A nanobody against a PH domain-containing protein from Thermoactinomycetaceae

The surface this nanobody covered was a set of beta strands and their neighbouring loops on a PH domain-containing protein from Thermoactinomycetaceae. It mixed hydrophobic side chains with charged ones, many of them basic.

Target sequence: MPYSDFIRVKRMEGELLLSQKRNRLGCTLTTRELIFQKPHTSYQVMLSDTLGILPFQLNPTGSMQRWDETGITSPFTQNYYRISASRIFIINRNGRFEREATDLLIPLSDRFIHHLQQHTDLVSIPTS

Starting nanobody: EVQLVESGGGLVQAGGSLRLSCVASGIIHVEINMAWYRQPPGNERDWVATIKDDSTKYADSVKGRFTVSRDNAKNTLYLQMNSLEPEDTATYYCWDKLLGIWGQGTLVTVSS

Modelled complex:
């Protein structure tokens, strides 16, 4: 019998605002938390520990030309964000682990960002 | 602010093993797209192995001998190198495709 390879986050707080799953990545926003889930690992960030959320421009030209022959390409249609947090929790089968003063790099849908903008003042989108 | 730092290189006899580490600081990737490259002395940088989330891919010259893996909780990428040959002598670099950055490299020397 196959086991689920996703790790549940058992201490979710607040009311659910949006939950999306795409490409084996789950993104959940509650009134108190951000939760990101992938196979074998989940990431939990309290909104109160979140310092800011900024668009992040991928650097697809940062690879050396001959080193990019692996066929691995960045998805230019995904919008990536850098989430700055004073602490995050990483959850796997071995337990729940705190990381301090760290940032997360994650793709977020426009719908997810709009919900963040409606319920928080954490998202900053540069106008220039 | 964001850095990749490789470690674990050194001198090893042919047939030996080493495990390289690449630690990312300042940022945690929820989605992983990272690779190992190597640059033999006097030569160009060659692709060794790639990890994209749960998928791995290897250059033919290392297949069956090298294993790439990741510990997401430690934000660390590994390269386990077994059955090392003198031709594996190179500076090994960690590459982050999303950030477009390289580590500083760690030297592996395999003596006959």
């Amino acid at each position: 019998m196959p086991y689920s390879d996703f790790i549940r986050v058992k201490r979710m707080e607040g009311e659910l605002l949006l939950s999306q799953k795409r490409n084996r990545l789950g993104c959940t926003l509650t009134t108190r938390e951000l939760i990101f889930q992938k196979p074998h690992t989940s990431y939990q960030v309290m909104l109160s520990d979140t310092l800011g959320i900024l668009p992040f421009q991928l650097n697809p030209t940062g690879s050396m030309q001959r080193w990019d022959e692996t066929g691995i390409t960045s998805p230019f249609t995904q919008n990536y964000y850098r989430i700055s947090a004073s602490r995050i929790f990483i959850i796997n089968r071995n337990g729940r682990f705190e990381r301090e003063a760290t940032d997360l790099l994650i793709p977020l849908s426009d719908r997810f960002i709009h919900h963040l903008q409606q319920h928080t003042d954490l998202v900053s989108i540069p106008t220039s | 602010e964001v850095q990749l730092v490789e470690s674990g290189g050194g001198l090893v006899q042919a047939g030996g093993s080493l495990r390289l580490s690449c630690v990312a600081s300042g940022i945690i990737h929820v989605e992983i797209n990272m690779a190992w490259y190597r640059q033999p002395p006097g030569n160009e940088r060659d692709w060794v192995a790639t990890i994209k989330d749960d998928s791995t891919k290897y250059a033919d010259s290392v297949k069956g001998r090298f294993t790439v893996s990741r510990d997401n909780a430690k934000n660390t990428l590994y390269l386990q190198m077994n059955s090392l040959e003198p031709e594996d002598t190179a500076t090994y670099y960690c590459w982050d495709k999303l950030l477009g950055i390289w580590g500083q490299g760690t030297l592996v020397t395999v003596s006959s």

The structures and the effects on binding were computed, not measured, and may be mistaken. Residues are numbered sequentially along each chain, without an antibody numbering scheme. Every substitution was in the nanobody, and each mutant was built on and compared with the best design so far, the template.

1. I27K/E31M changed CDR1, where I27 had rested against the target's R82, D103 and L105, and E31 had touched its L25 and P107 and hydrogen-bonded to its Y80. The mutant ranked far lower, with no reliable placement on the target. Lysine near an arginine may have been unfavourable, and methionine could not replace the carboxylate, but the two effects were inseparable.

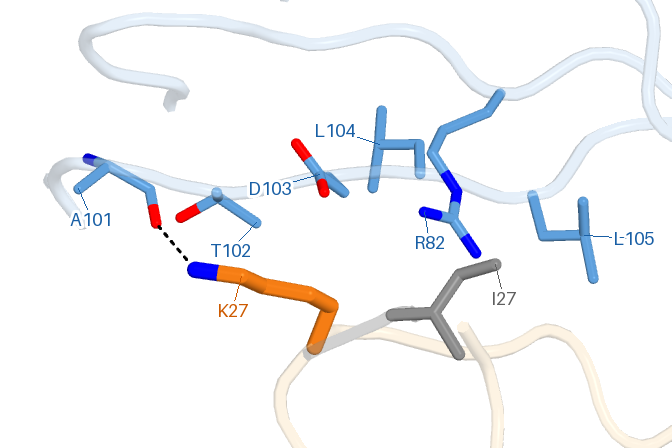
I27K beside the target's R82, D103 and L105, with the old side chain gray, the new one orange and target residues blue. Throughout, dashed lines are the polar contacts of just the one model drawn; the description keeps to bonds found in a majority of the models.

2. D54N/K57A altered CDR2, where D54 had formed a salt bridge with the target's R24 and K57 had grazed its T70. The ranking hardly moved. N54 only brushed the target's P39 and A57 made no lasting contact, suggesting that the bridge contributed little.

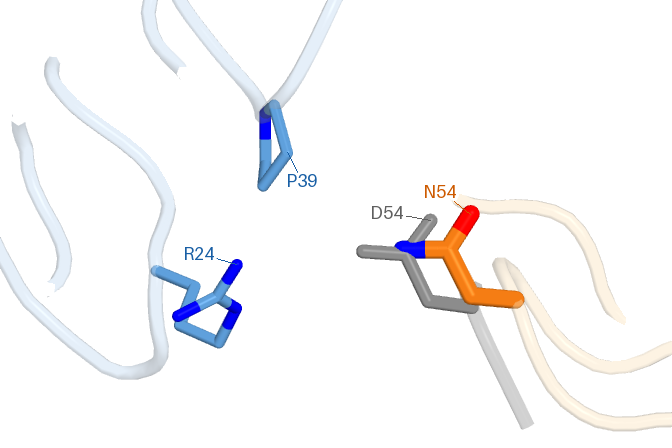
D54N with the target's R24 and P39.

3. T50L replaced a CDR2 threonine that had only skimmed the target's T70 and I72. By the score, mutant and template were about equal. Leucine settled against I72, but the nanobody's K97 lost its salt bridge to the target's D68, perhaps cancelling any gain.

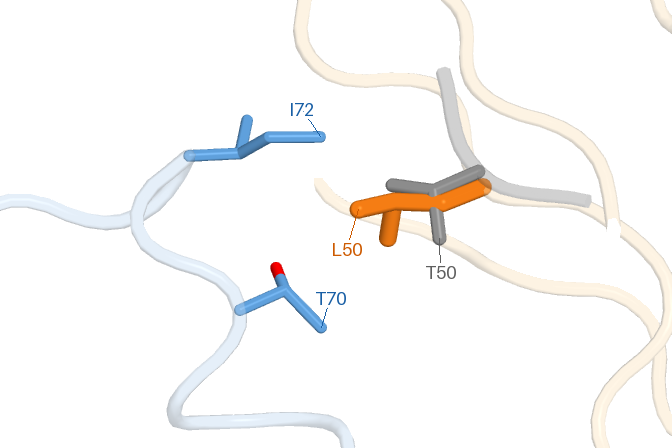
T50L with the target's T70 and I72.

4. I27V/W95F shortened the isoleucine lying on the target's R82, D103 and L105, and shrank a CDR3 tryptophan that had no steady contact. The modelled interface was about as good as before. V27 touched the target's D103, L104 and L105, and F95 reached its W67. The nanobody's E31 lost its hydrogen bond to the target's Y80, so that bond seemed dispensable here.

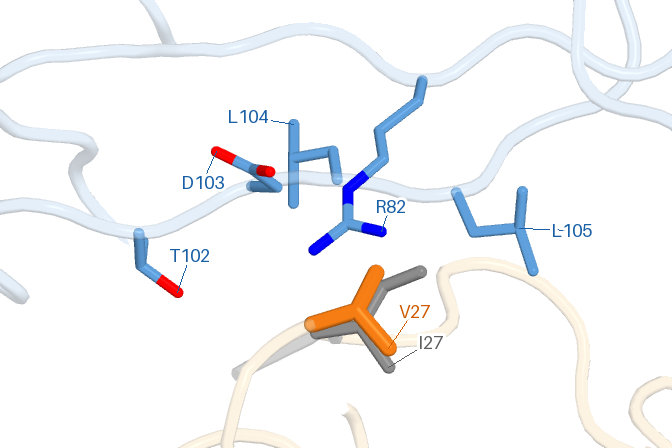
I27V with the target's R82, D103, L104 and L105.

5. D54Y put an aromatic ring in place of the aspartate paired with the target's R24. This mutant ranked about level with the template. Tyrosine lay against the target's K38, P39 and H40 and hydrogen-bonded to the P39 backbone. Position 54 apparently accepted quite different chemistries without profiting from them.

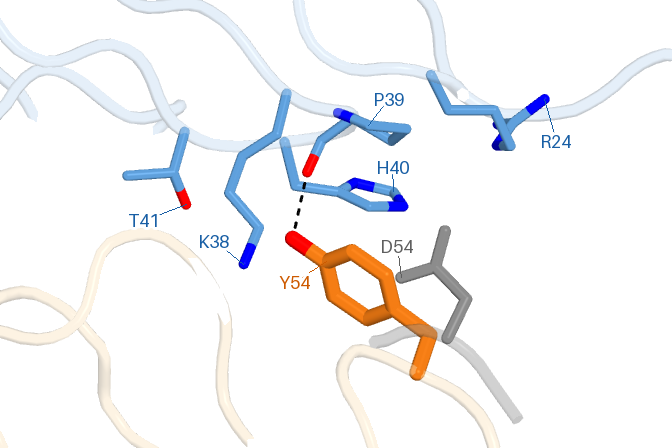
D54Y with the target's R24, K38, P39 and H40.

6. I27L/D53L exchanged the isoleucine on the target's R82, D103 and L105 for its isomer, and removed the CDR2 salt bridge to the target's K38. The score showed no real difference. L27 kept those neighbours and added L104, while L53 leaned on the target's R24, L25 and K38. Nonpolar contact may have compensated for the lost charge pair.

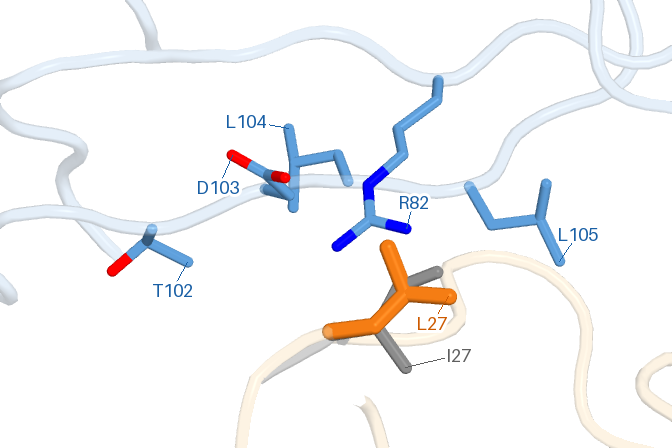
I27L with the target's R82, D103, L104 and L105.

7. H29F/L98N changed a CDR1 histidine in faint contact with the target's Y43 and L105, and a CDR3 leucine resting on its L58, Y80 and L105. The ranking stayed much the same. F29 packed against L105, while N98 retained only L58 of those partners and gained a backbone hydrogen bond with the target's N59, possibly an even exchange.

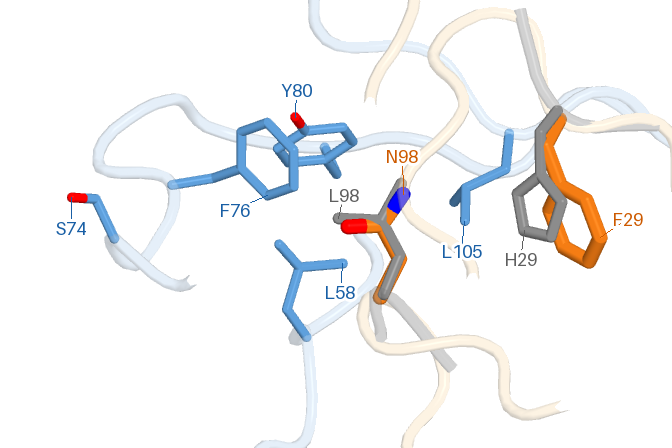
L98N and H29F with the target's L58, Y80 and L105.

8. L98P/L99W replaced adjacent CDR3 leucines, the first lying on the target's L58, Y80 and L105, the second on its F56. The modelled interface deteriorated sharply, and no dependable binding geometry emerged. Proline may have distorted the loop, or tryptophan may have been too bulky.

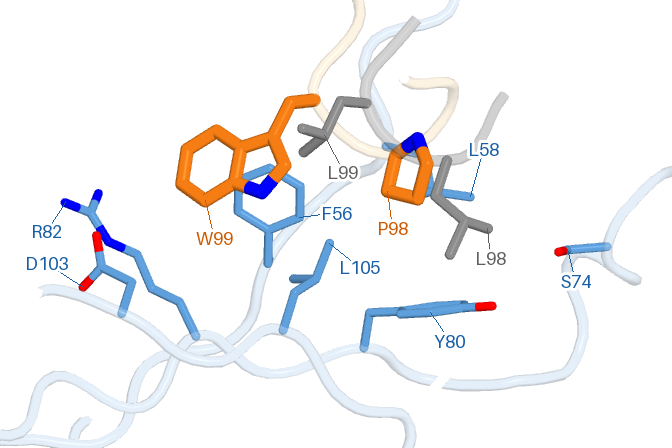
L98P and L99W with the target's F56, L58, Y80 and L105.

9. V30T/E31L returned to CDR1. V30 had nestled against the target's Y43, L104 and I106, with backbone hydrogen bonds to its K38 and L105, and E31 had contacted its L25, Y80 and P107. The mutant was far inferior by the score and could not be placed with confidence. A hydroxyl among hydrophobic neighbours could explain this, as could the loss of glutamate, which mutant 1 shared.

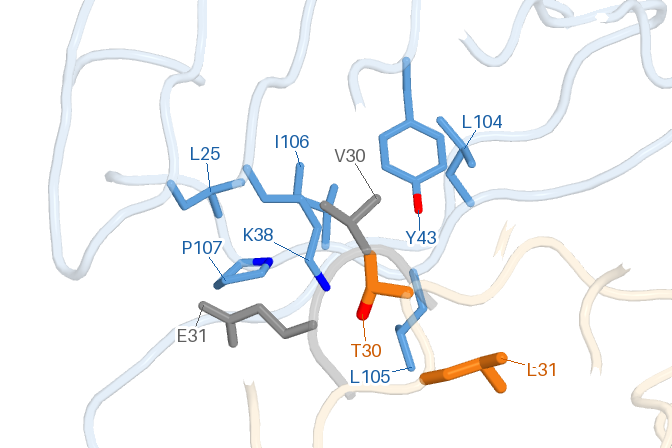
V30T and E31L, laid onto the earlier design's pose, with the target's Y43, L104, I106 and P107.

10. H29F/L98F placed phenylalanine both at the histidine grazing the target's Y43 and L105 and at the leucine on its L58, Y80 and L105. It ranked alongside the template. F29 met L105, and F98 kept the leucine's partners and added the target's F76. There seemed to be room for a ring at 98, though the nanobody's K97 again lost its salt bridge.

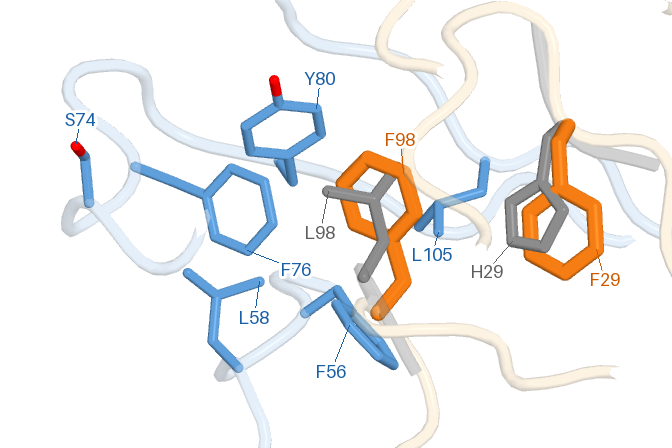
L98F and H29F with the target's L58, F76, Y80 and L105.

11. I28E/H29I changed the lightly engaged H29 together with I28, which had touched the target's R99, T102 and L104 and paired through its backbone with D103 and L105. The mutant ranked lower, and its position on the target was uncertain. Burying a charge at 28 was a plausible cause, though H29I was never tested alone.

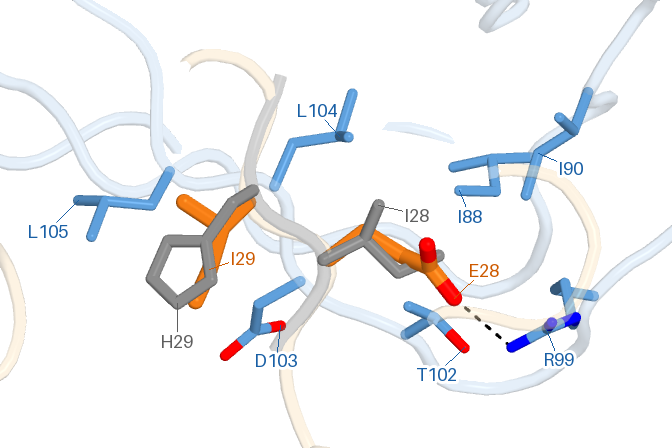
I28E and H29I with the target's R99, T102, L104 and L105.

12. H29F/K52E combined phenylalanine at the histidine near the target's Y43 and L105 with a charge reversal at a CDR2 lysine lying on its I72. The modelled interface improved, and this mutant became the template. F29 packed against L105, E52 had no steady partner, and the nanobody's K97 and L98 both reached the target's F76. H29F had brought no gain in other pairings, which hinted at a role for K52E, perhaps through overall charge, but did not establish one.

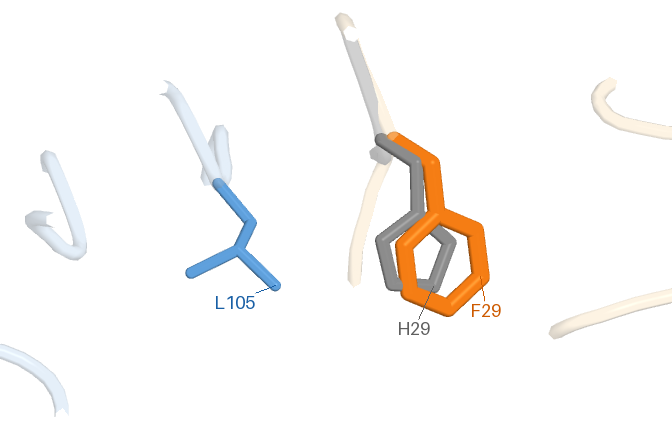
H29F with the target's L105.

13. I28V trimmed the isoleucine that, in the new template, touched the target's L104 and shared backbone hydrogen bonds with its D103 and L105. The score was essentially unchanged. Valine preserved these contacts and also met the target's Y43, I88, R99 and T102. A smaller branched hydrophobe apparently sufficed.

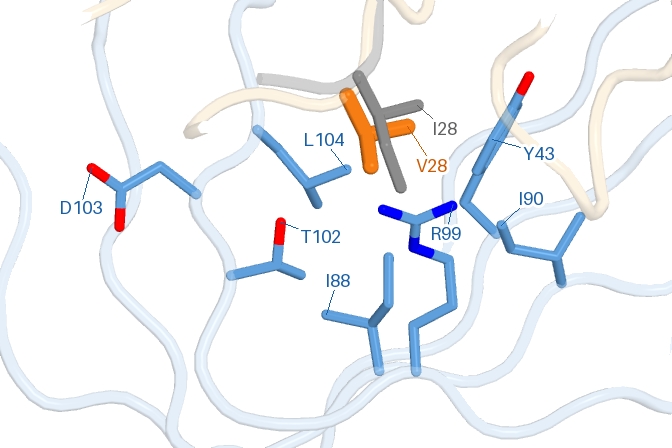
I28V with the target's Y43, I88, R99, T102 and L104.

14. T50L came up again, with the threonine now resting on the target's I72. The mutant was superior by the score and was carried forward as the template. Leucine covered the target's I72 and T73, and the framework's R45 and W102 picked up contacts with its W67. Since the same substitution had been neutral in mutant 3, its value seemed to depend on the surrounding sequence.

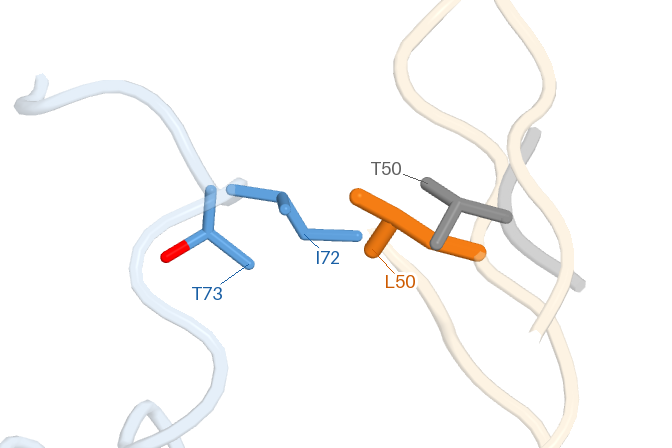
T50L with the target's I72 and T73.

15. I28N/N33D changed two CDR1 residues. I28 had lain against the target's Y43, I88 and L104 while pairing with its backbone, and N33 had touched its F76. This mutant ranked much lower and yielded no trustworthy complex. As in mutant 11, a polar group at 28 may have suited the hydrophobic surroundings poorly, although a charge beside F76 could also have cost.

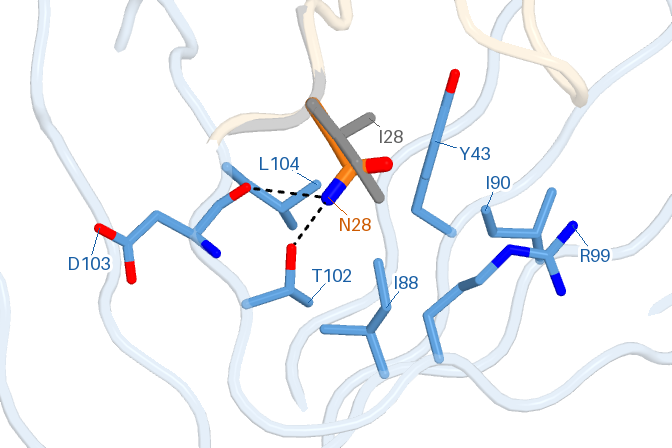
I28N with the target's Y43, I88 and L104.

16. F29E/L50K put charges in place of the phenylalanine on the target's L105 and the leucine on its I72 and T73. The modelled interface improved greatly, and both substitutions were kept. E29 still touched L105, while K50 lay against the target's W67, as the nanobody's N33 and A35 now did. The framework's D46 gained a salt bridge with the target's R66. Lysine can favour an aromatic face through its long chain and positive charge, and glutamate may have suited the basic surface, but neither substitution was tested alone.

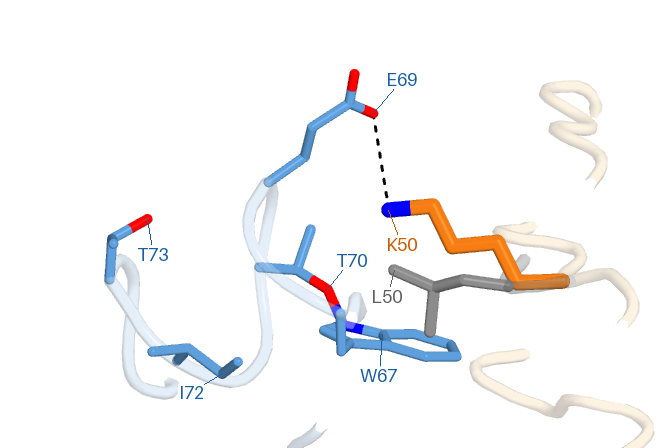
L50K with the target's W67, I72 and T73.

That last mutant was the best overall. It carried H29E/T50K/K52E relative to the start, ranked far higher, and had a confidently predicted interface.

Final nanobody: EVQLVESGGGLVQAGGSLRLSCVASGIIEVEINMAWYRQPPGNERDWVAKIEDDSTKYADSVKGRFTVSRDNAKNTLYLQMNSLEPEDTATYYCWDKLLGIWGQGTLVTVSS

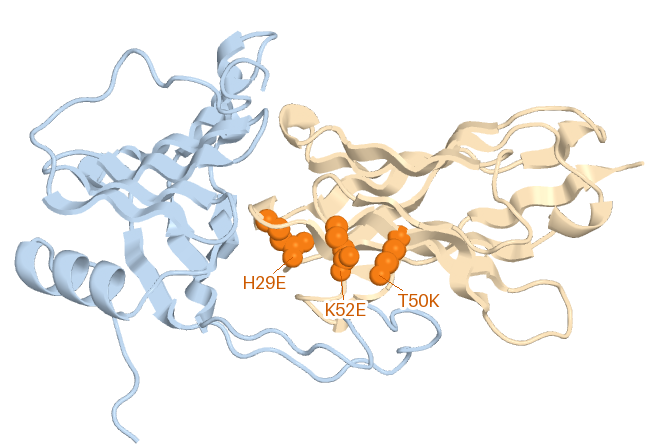
The whole final complex, with the target pale blue, the nanobody pale orange and the side chains that differ from the start as orange spheres.

The predictions favoured a binder whose CDR1 paired, through the backbones of I28 and V30, with the target's strand at D103 and L105. They favoured aliphatic side chains at nanobody positions 27, 28 and 30, and keeping E31 near the target's Q78 and Y80. In CDR3, L98 and L99 covered the hydrophobic patch around the target's F56, L58 and F76, although 98 also tolerated phenylalanine or asparagine. The best design had glutamates at 29 and 52 and lysine at 50, and surrounded the target's W67 with N33, A35, K50, E52, W95 and K97. Positions 53 and 54 were permissive.

The changes to avoid, each seen only in double mutants, were polar or charged residues at 27, 28 or 30, hydrophobic replacements for E31, and proline at 98 with tryptophan at 99.